Engineer: The target is a GYD domain-containing protein from Candidatus Bathyarchaeota archaeon: MHFILLFKFRGKPPRDLAERVEELSRRPPPGFKPYGFYWTLGSLDAVWHVEAESVPEALLAALRFREIADVEVLPALPLGEVSRLLEKPD

The starting minibinder is: GREERKAAIIAEARRVAADPTPPTKEEFLRIVNELIDLGLLDDAEWFIRQNADAADRMARDPNQDGSFKLTPTQ

Predicted complex (target, then binder):
């Protein structure tokens, strides 16, 4: 299942943030596949696309940032799955 | 106080996890966020995993908001 993690940092992001994300990419926990991590220049501070076997794995990944950010975990559908849902054969 | 809050939320998490009726999303998130706020991260992980099936259903329901807001303070 795909998720988008939305970050709002409560203060200045830590200097080691990139290293923390890179380590998870090199050695992901079982059932966890990180993809693109983006700094955002708007109302949010960062977004992270991940795939996880279940919601617990996505939530536990989000908890790793508890000290520095509020995190919202969004379930996400790939566009191909949305296109299938929007096709309505009778 | 803080120690009384810790004991109370741990007891509530255990009671909710033992209940055959799954929690509502609001109840689930309230308990998770309070465990995080109190630094009870092992209890938060345990509670999340005890409610894995309910959390997966919450995330997959197209008629409801599937997002989870985590607002930890530690």
């Amino acid at each position: 299942m795909h998720f988008i993690l939305l970050f709002k940092f409560r203060g200045k992001p830590p200097r080691d943030l990139a290293e923390r994300v890179e380590e998870l990419s090199r050695r992901p926990p079982p059932g966890f596949k990180p993809y693109g991590f983006y700094w955002t220049l708007g109302s949010l501070d960062a977004v992270w696309h991940v795939e996880a076997e279940s919601v617990p794995e996505a939530l536990l990944a989000a908890l790793r940032f508890r000290e520095i950010a509020d995190v919202e975990v969004l379930p996400a559908l790939p566009l191909g799955e949305v296109s299938r849902l929007l096709e309505k054969p009778d | 106080g803080r120690e009384e809050r810790k004991a109370a939320i741990i007891a509530e998490a255990r009671r909710v996890a033992a209940d055959p009726t799954p929690p509502t999303k609001e109840e689930f998130l309230r308990i998770v966020n309070e465990l995080i706020d109190l630094g009870l991260l092992d209890d938060a992980e345990w509670f999340i995993r005890q409610n894995a099936d309910a959390a997966d259903r919450m995330a997959r329901d197209p008629n409801q908001d599937g997002s989870f807001k985590l607002t930890p303070t530690q």

Analyst: All structures and binding effects here come from computation rather than measurement.

Engineer: Does the binder's F68N variant hold onto the target as well as the starting template?

Analyst: No, it is predicted to hold far less well. Binder Phe68 rests against target Val55 and Leu59 while its backbone pairs with target Val73. With asparagine, no reliable pose emerges, suggesting that strand pairing needs the ring's hydrophobic support.

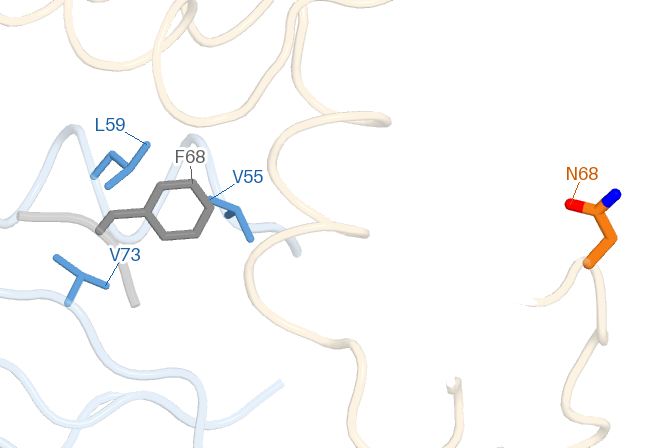
F68N is overlaid on the template's pose near target Val55, Leu59 and Val73, with the old side chain gray, the new orange and target residues blue. Here and below, any dashes link polar atoms that lie close in one sampled model; only those that persist from model to model count as bonds in the text.

Engineer: Is L70D favourable or unfavourable for binding?

Analyst: Strongly unfavourable, as modelled. Binder Leu70, on the same strand, touches target Leu59 and Leu63 and pairs with Val71's backbone. Aspartate leaves the binder's placement uncertain, probably because burying a charge among leucines is costly.

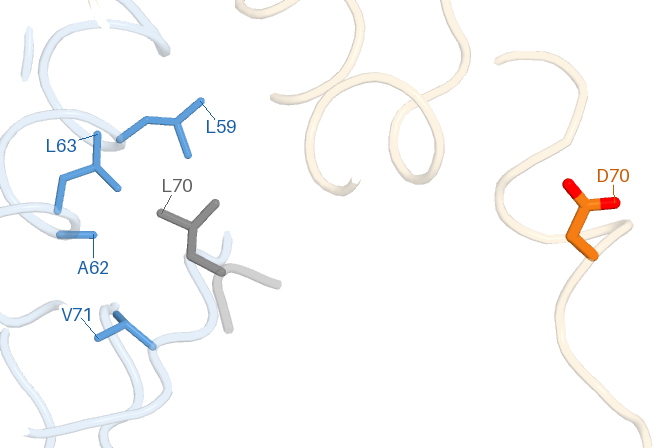
L70D is overlaid near target Leu59, Leu63 and Val71.

Engineer: True or false: A55L with D56N would boost affinity.

Analyst: True, predicted affinity rises, and this becomes the template. Both binder positions, in helix 3, keep their contacts with target Val55: Leu55 through packing, Asn56 through a hydrogen bond to its backbone. Position 56 leaves target Ser54, while binder Leu70 gains target Ala62. More hydrophobic bulk or the removed charge may help, but neither substitution is isolated.

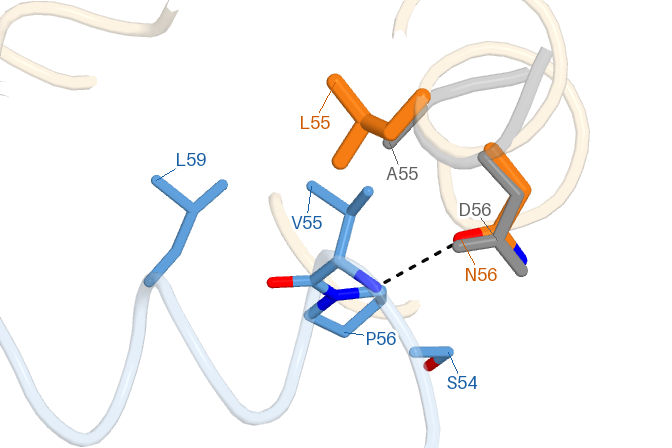
A55L and D56N appear beside target Ser54, Val55 and Pro56.

Engineer: Does the binder hold as well with I48V, N56L, S67G and K69L?

Analyst: No, its predicted hold is far weaker, with no dependable pose. In the template, Ile48 covers target Pro56 and Leu59, Asn56 bonds to target Val55, and binder Ser67 and Lys69 meet target Glu72. Trimming the packing while removing hydrogen-bonding side chains may be too much.

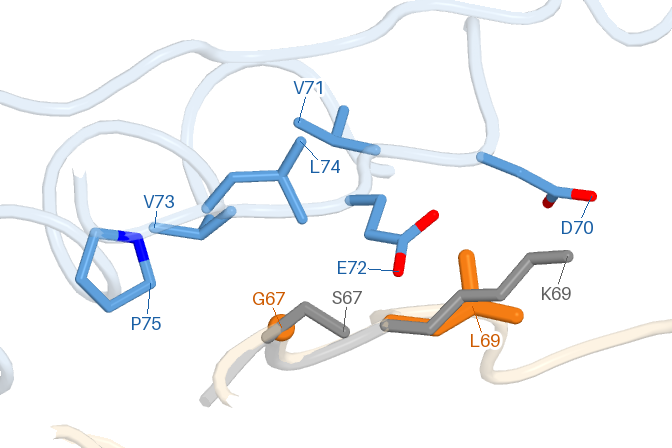
S67G and K69L appear beside target Glu72, Val73 and Leu74.

Engineer: Is E45D with A52V favourable or unfavourable?

Analyst: Very unfavourable in the prediction, which cannot place the binder confidently. On binder helix 3, Glu45 lies against target Leu60, and Ala52 against target Pro56. Aspartate may fall short, or valine may crowd the proline.

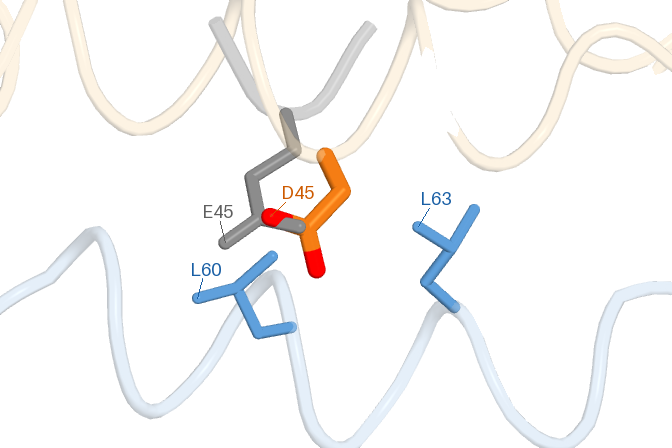
E45D appears beside target Leu60 and Leu63.

Engineer: True or false: N33E would raise affinity.

Analyst: True, computed affinity goes up, and the substitution joins the template. Neither residue at this helix 2 position touches the target steadily. Elsewhere, binder Ile36, Ile48 and Leu70 lose packing with target Arg66, Leu59 and Ala62, respectively. The contacts do not explain the gain.

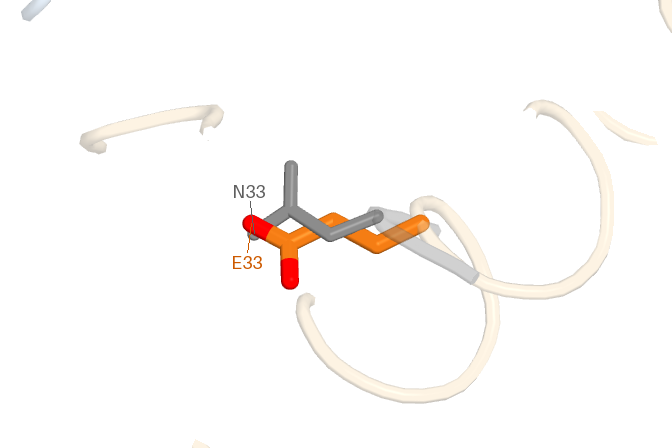
N33E appears with no target residue close enough to draw.

Engineer: Is the hold maintained with A52D, L55M, F68R and Q74L?

Analyst: No, it is expected to be much weaker, and the pose is unresolved. Binder Ala52, Leu55 and Phe68 cover the target's Val55, Pro56 and Leu59 patch, where the new charges probably fit poorly. Binder Gln74 only grazes target Arg66 and Glu67.

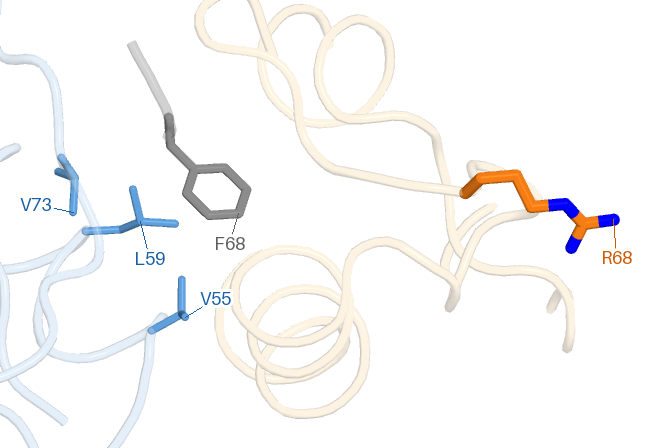
F68R is overlaid near target Val55, Leu59 and Val73.

Engineer: Are L41I, R49L, P62L and L70K together favourable or unfavourable?

Analyst: Highly unfavourable by prediction, with no convincing complex. Binder Arg49's salt bridge to target Glu57 becomes impossible, and Lys70 would bring charge to target Leu63. The packing of binder Leu41 on target Arg66 and binder Pro62 on target Leu85 may suffer too.

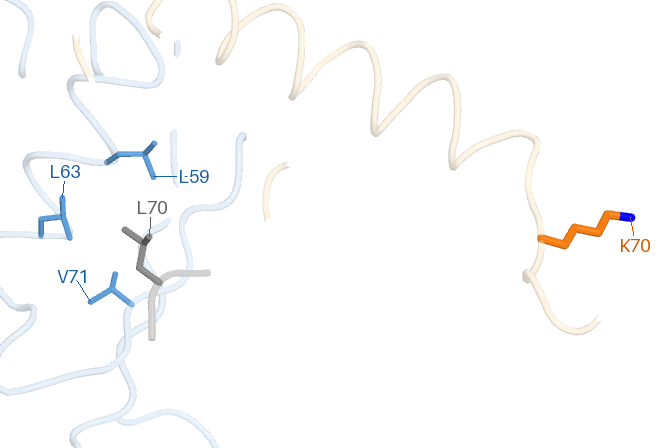
L70K is overlaid near target Leu59, Leu63 and Val71.

Engineer: True or false: L41M, R49Q, A52M and L70V would boost affinity.

Analyst: False; predicted affinity falls sharply, and no clear pose remains. Glutamine cannot keep the salt bridge to target Glu57, binder Met52 may crowd target Pro56, and Val70 may reach target Leu63 poorly. Binder Met41 also alters a contact with target Arg66, so no single cause stands out.

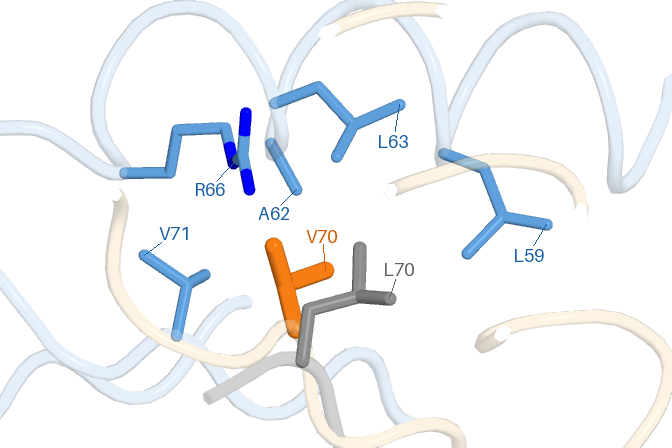
L70V appears beside target Leu59, Ala62 and Leu63.

Engineer: Does the F28M and N56V variant hold as well as the template?

Analyst: No, the modelled hold is far weaker. Binder Phe28, in helix 2, leans on target Leu59, whereas methionine finds no lasting contact. Binder Val56 loses the hydrogen bond to target Val55 and only brushes that region. New packing of binder Ile36 and Leu55 against target Arg66 and Leu59 apparently cannot compensate.

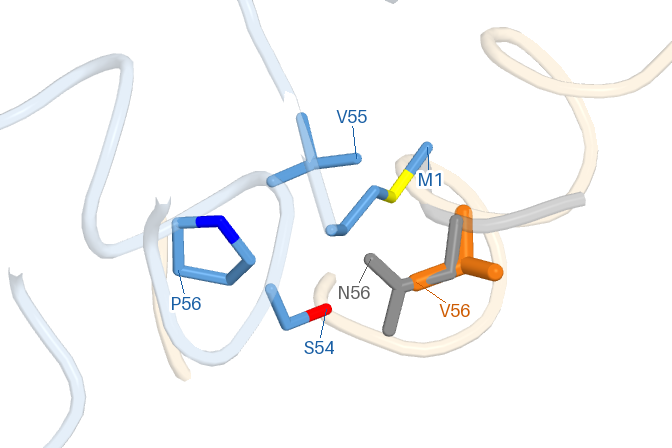
N56V appears beside target Ser54, Val55 and Pro56.

Engineer: Is A59Y with P72E favourable or unfavourable?

Analyst: Unfavourable, as computed. Binder Tyr59, in helix 3, extends from target Pro75 to Met1, Phe3 and Leu77, and bonds to the backbones of target His2 and Ala76. Binder loop position 72 trades a backbone hydrogen bond to target Arg10 for a salt bridge. However, binder Arg60, Ser67 and Phe68 lose packing on target Met1, Glu72 and Val55, respectively, which may outweigh the additions.

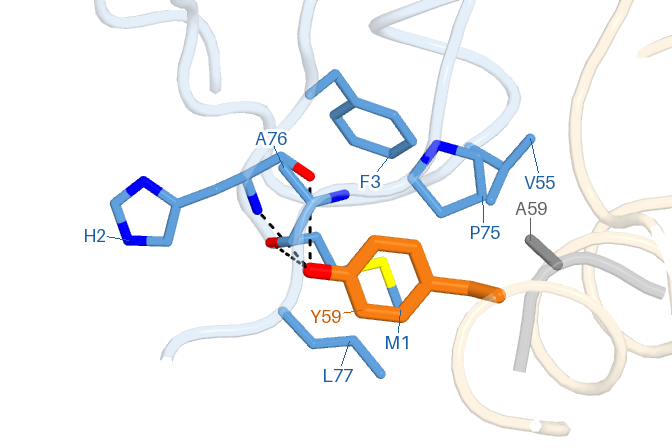
A59Y appears beside target Met1, Phe3, Pro75 and Leu77.

Engineer: True or false: F28W with R60P would increase affinity.

Analyst: False; expected affinity drops steeply, with no trustworthy pose. Tryptophan may be too large where binder Phe28 meets target Leu59. Proline replaces binder Arg60, which lies against target Met1, and could distort helix 3.

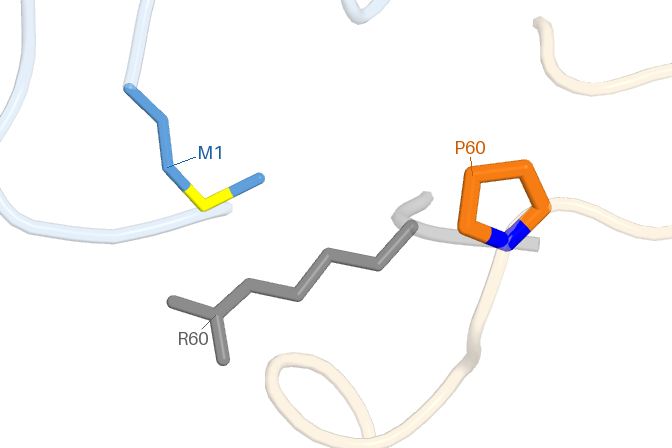
R60P appears beside target Met1.

Engineer: Does the binder hold as well with I36A, A54V, T71R and P72S?

Analyst: Yes, and even better in the prediction, making this the template. In the binder's tail, Arg71 gives up threonine's packing on target Asp70 and makes a backbone hydrogen bond to target Arg66. Binder Ser72 nestles against target Arg10 and Ala69 and bonds to Asp70 through backbone and side chain, plausibly because serine offers donors that proline lacks.

In helix 2, binder Ala36 only skims target Leu63, while binder Val32 now packs there. Target Arg66 leaves binder Leu41, meets binder Glu33 and forms a salt bridge with binder Asp37. Binder Val54 makes no steady contact. The credit belongs to the whole set.

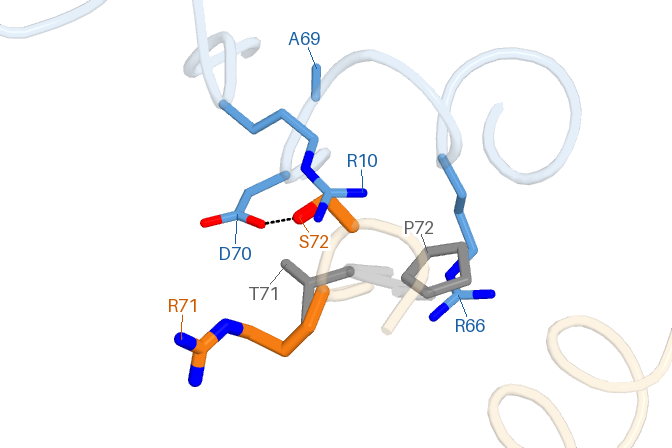
P72S and T71R appear near target Arg10, Arg66, Ala69 and Asp70, with the old binder laid onto the new pose.

Engineer: Are V32A, R60D, F68H and L70N favourable or unfavourable?

Analyst: The prediction is strongly unfavourable, without a settled pose. Binder Phe68 and Leu70 both turn polar, probably a poor match for target Val55, Leu59, Ala62 and Leu63. Shortening binder Val32 and Arg60 may also cost packing on target Leu63 and Met1.

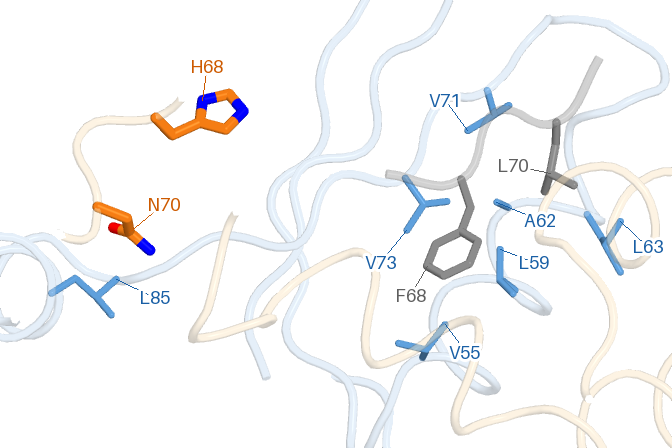
L70N and F68H are overlaid near target Val55, Leu59 and Leu63.

Engineer: True or false: A7R, E33N, R71E and S72P would boost affinity.

Analyst: False; modelled affinity goes down. Binder Pro72 loses serine's hydrogen bonds to target Asp70, and binder Glu71 puts a like charge beside that aspartate. Binder Asn33 gains hydrogen bonds to target Arg66, but binder Thr73 loses its backbone pairing there. Binder Arg7, in helix 1, has no steady contact. A less well anchored tail is a plausible cause.

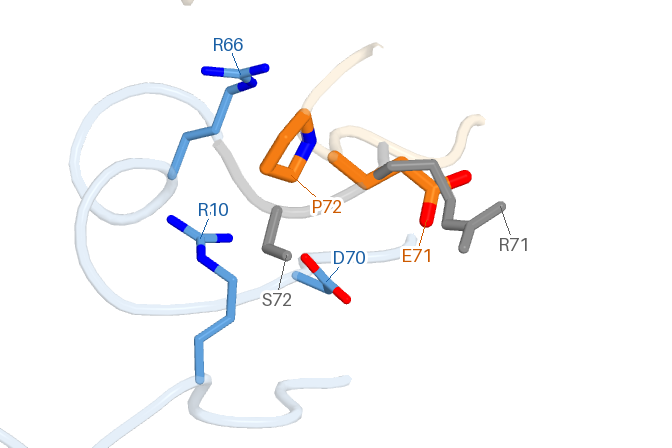
S72P and R71E appear near target Arg10, Arg66 and Asp70, with the old binder laid onto the new pose.

Engineer: Does the variant with A36E, D37E, E45V and I48Q hold as well?

Analyst: No, it is predicted to hold far less well, and its placement is uncertain. Binder Ile48 covers target Pro56, Leu59 and Leu60, a surface unlikely to suit glutamine. The other substitutions may disturb binder Glu45's packing on target Leu60 and the salt bridge to target Arg66.

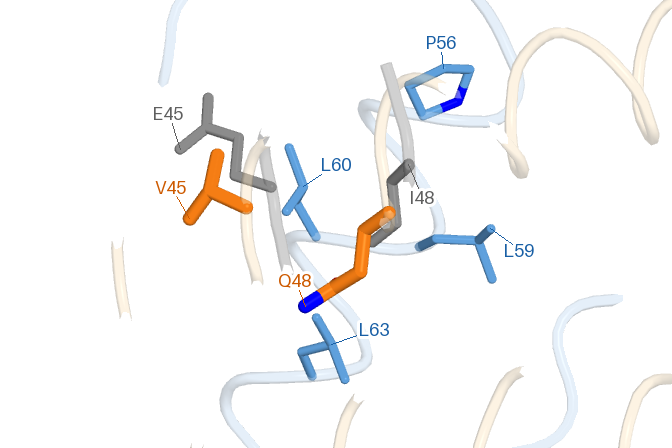
I48Q and E45V are overlaid near target Pro56, Leu59 and Leu60.

Engineer: Which design is best overall?

Analyst: The template carrying N33E, I36A, A54V, A55L, D56N, T71R and P72S, which has a confidently modelled interface and is predicted to bind far better than the start: GREERKAAIIAEARRVAADPTPPTKEEFLRIVEELADLGLLDDAEWFIRQNADVLNRMARDPNQDGSFKLRSTQ

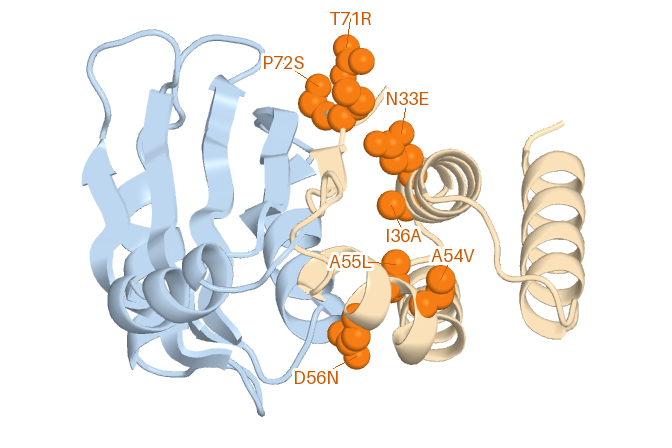
The final complex shows the target pale blue, the binder pale orange and the side chains that differ from the start as orange spheres.

Engineer: What does this target want from a binder?

Analyst: The predictions favour a strand paired with target Val71 and Val73, with binder Phe68 and Leu70 covering the neighbouring hydrophobic helix. Single substitutions argue directly against asparagine at 68 and aspartate at 70.

The other contacts are judged from combined substitutions, so they are less certain. The predictions favour hydrophobic side chains at binder 28, 32, 48 and 55, and a small one at 52. Around them, they favour binder Asn56 bonding to target Val55's backbone, binder Arg49 and Asp37 opposite target Glu57 and Arg66, and binder Ser72 bonding to target Asp70. They disfavour charged or polar groups on the hydrophobic patch, an acid beside target Asp70, proline at binder 60, and added bulk that displaces existing packing.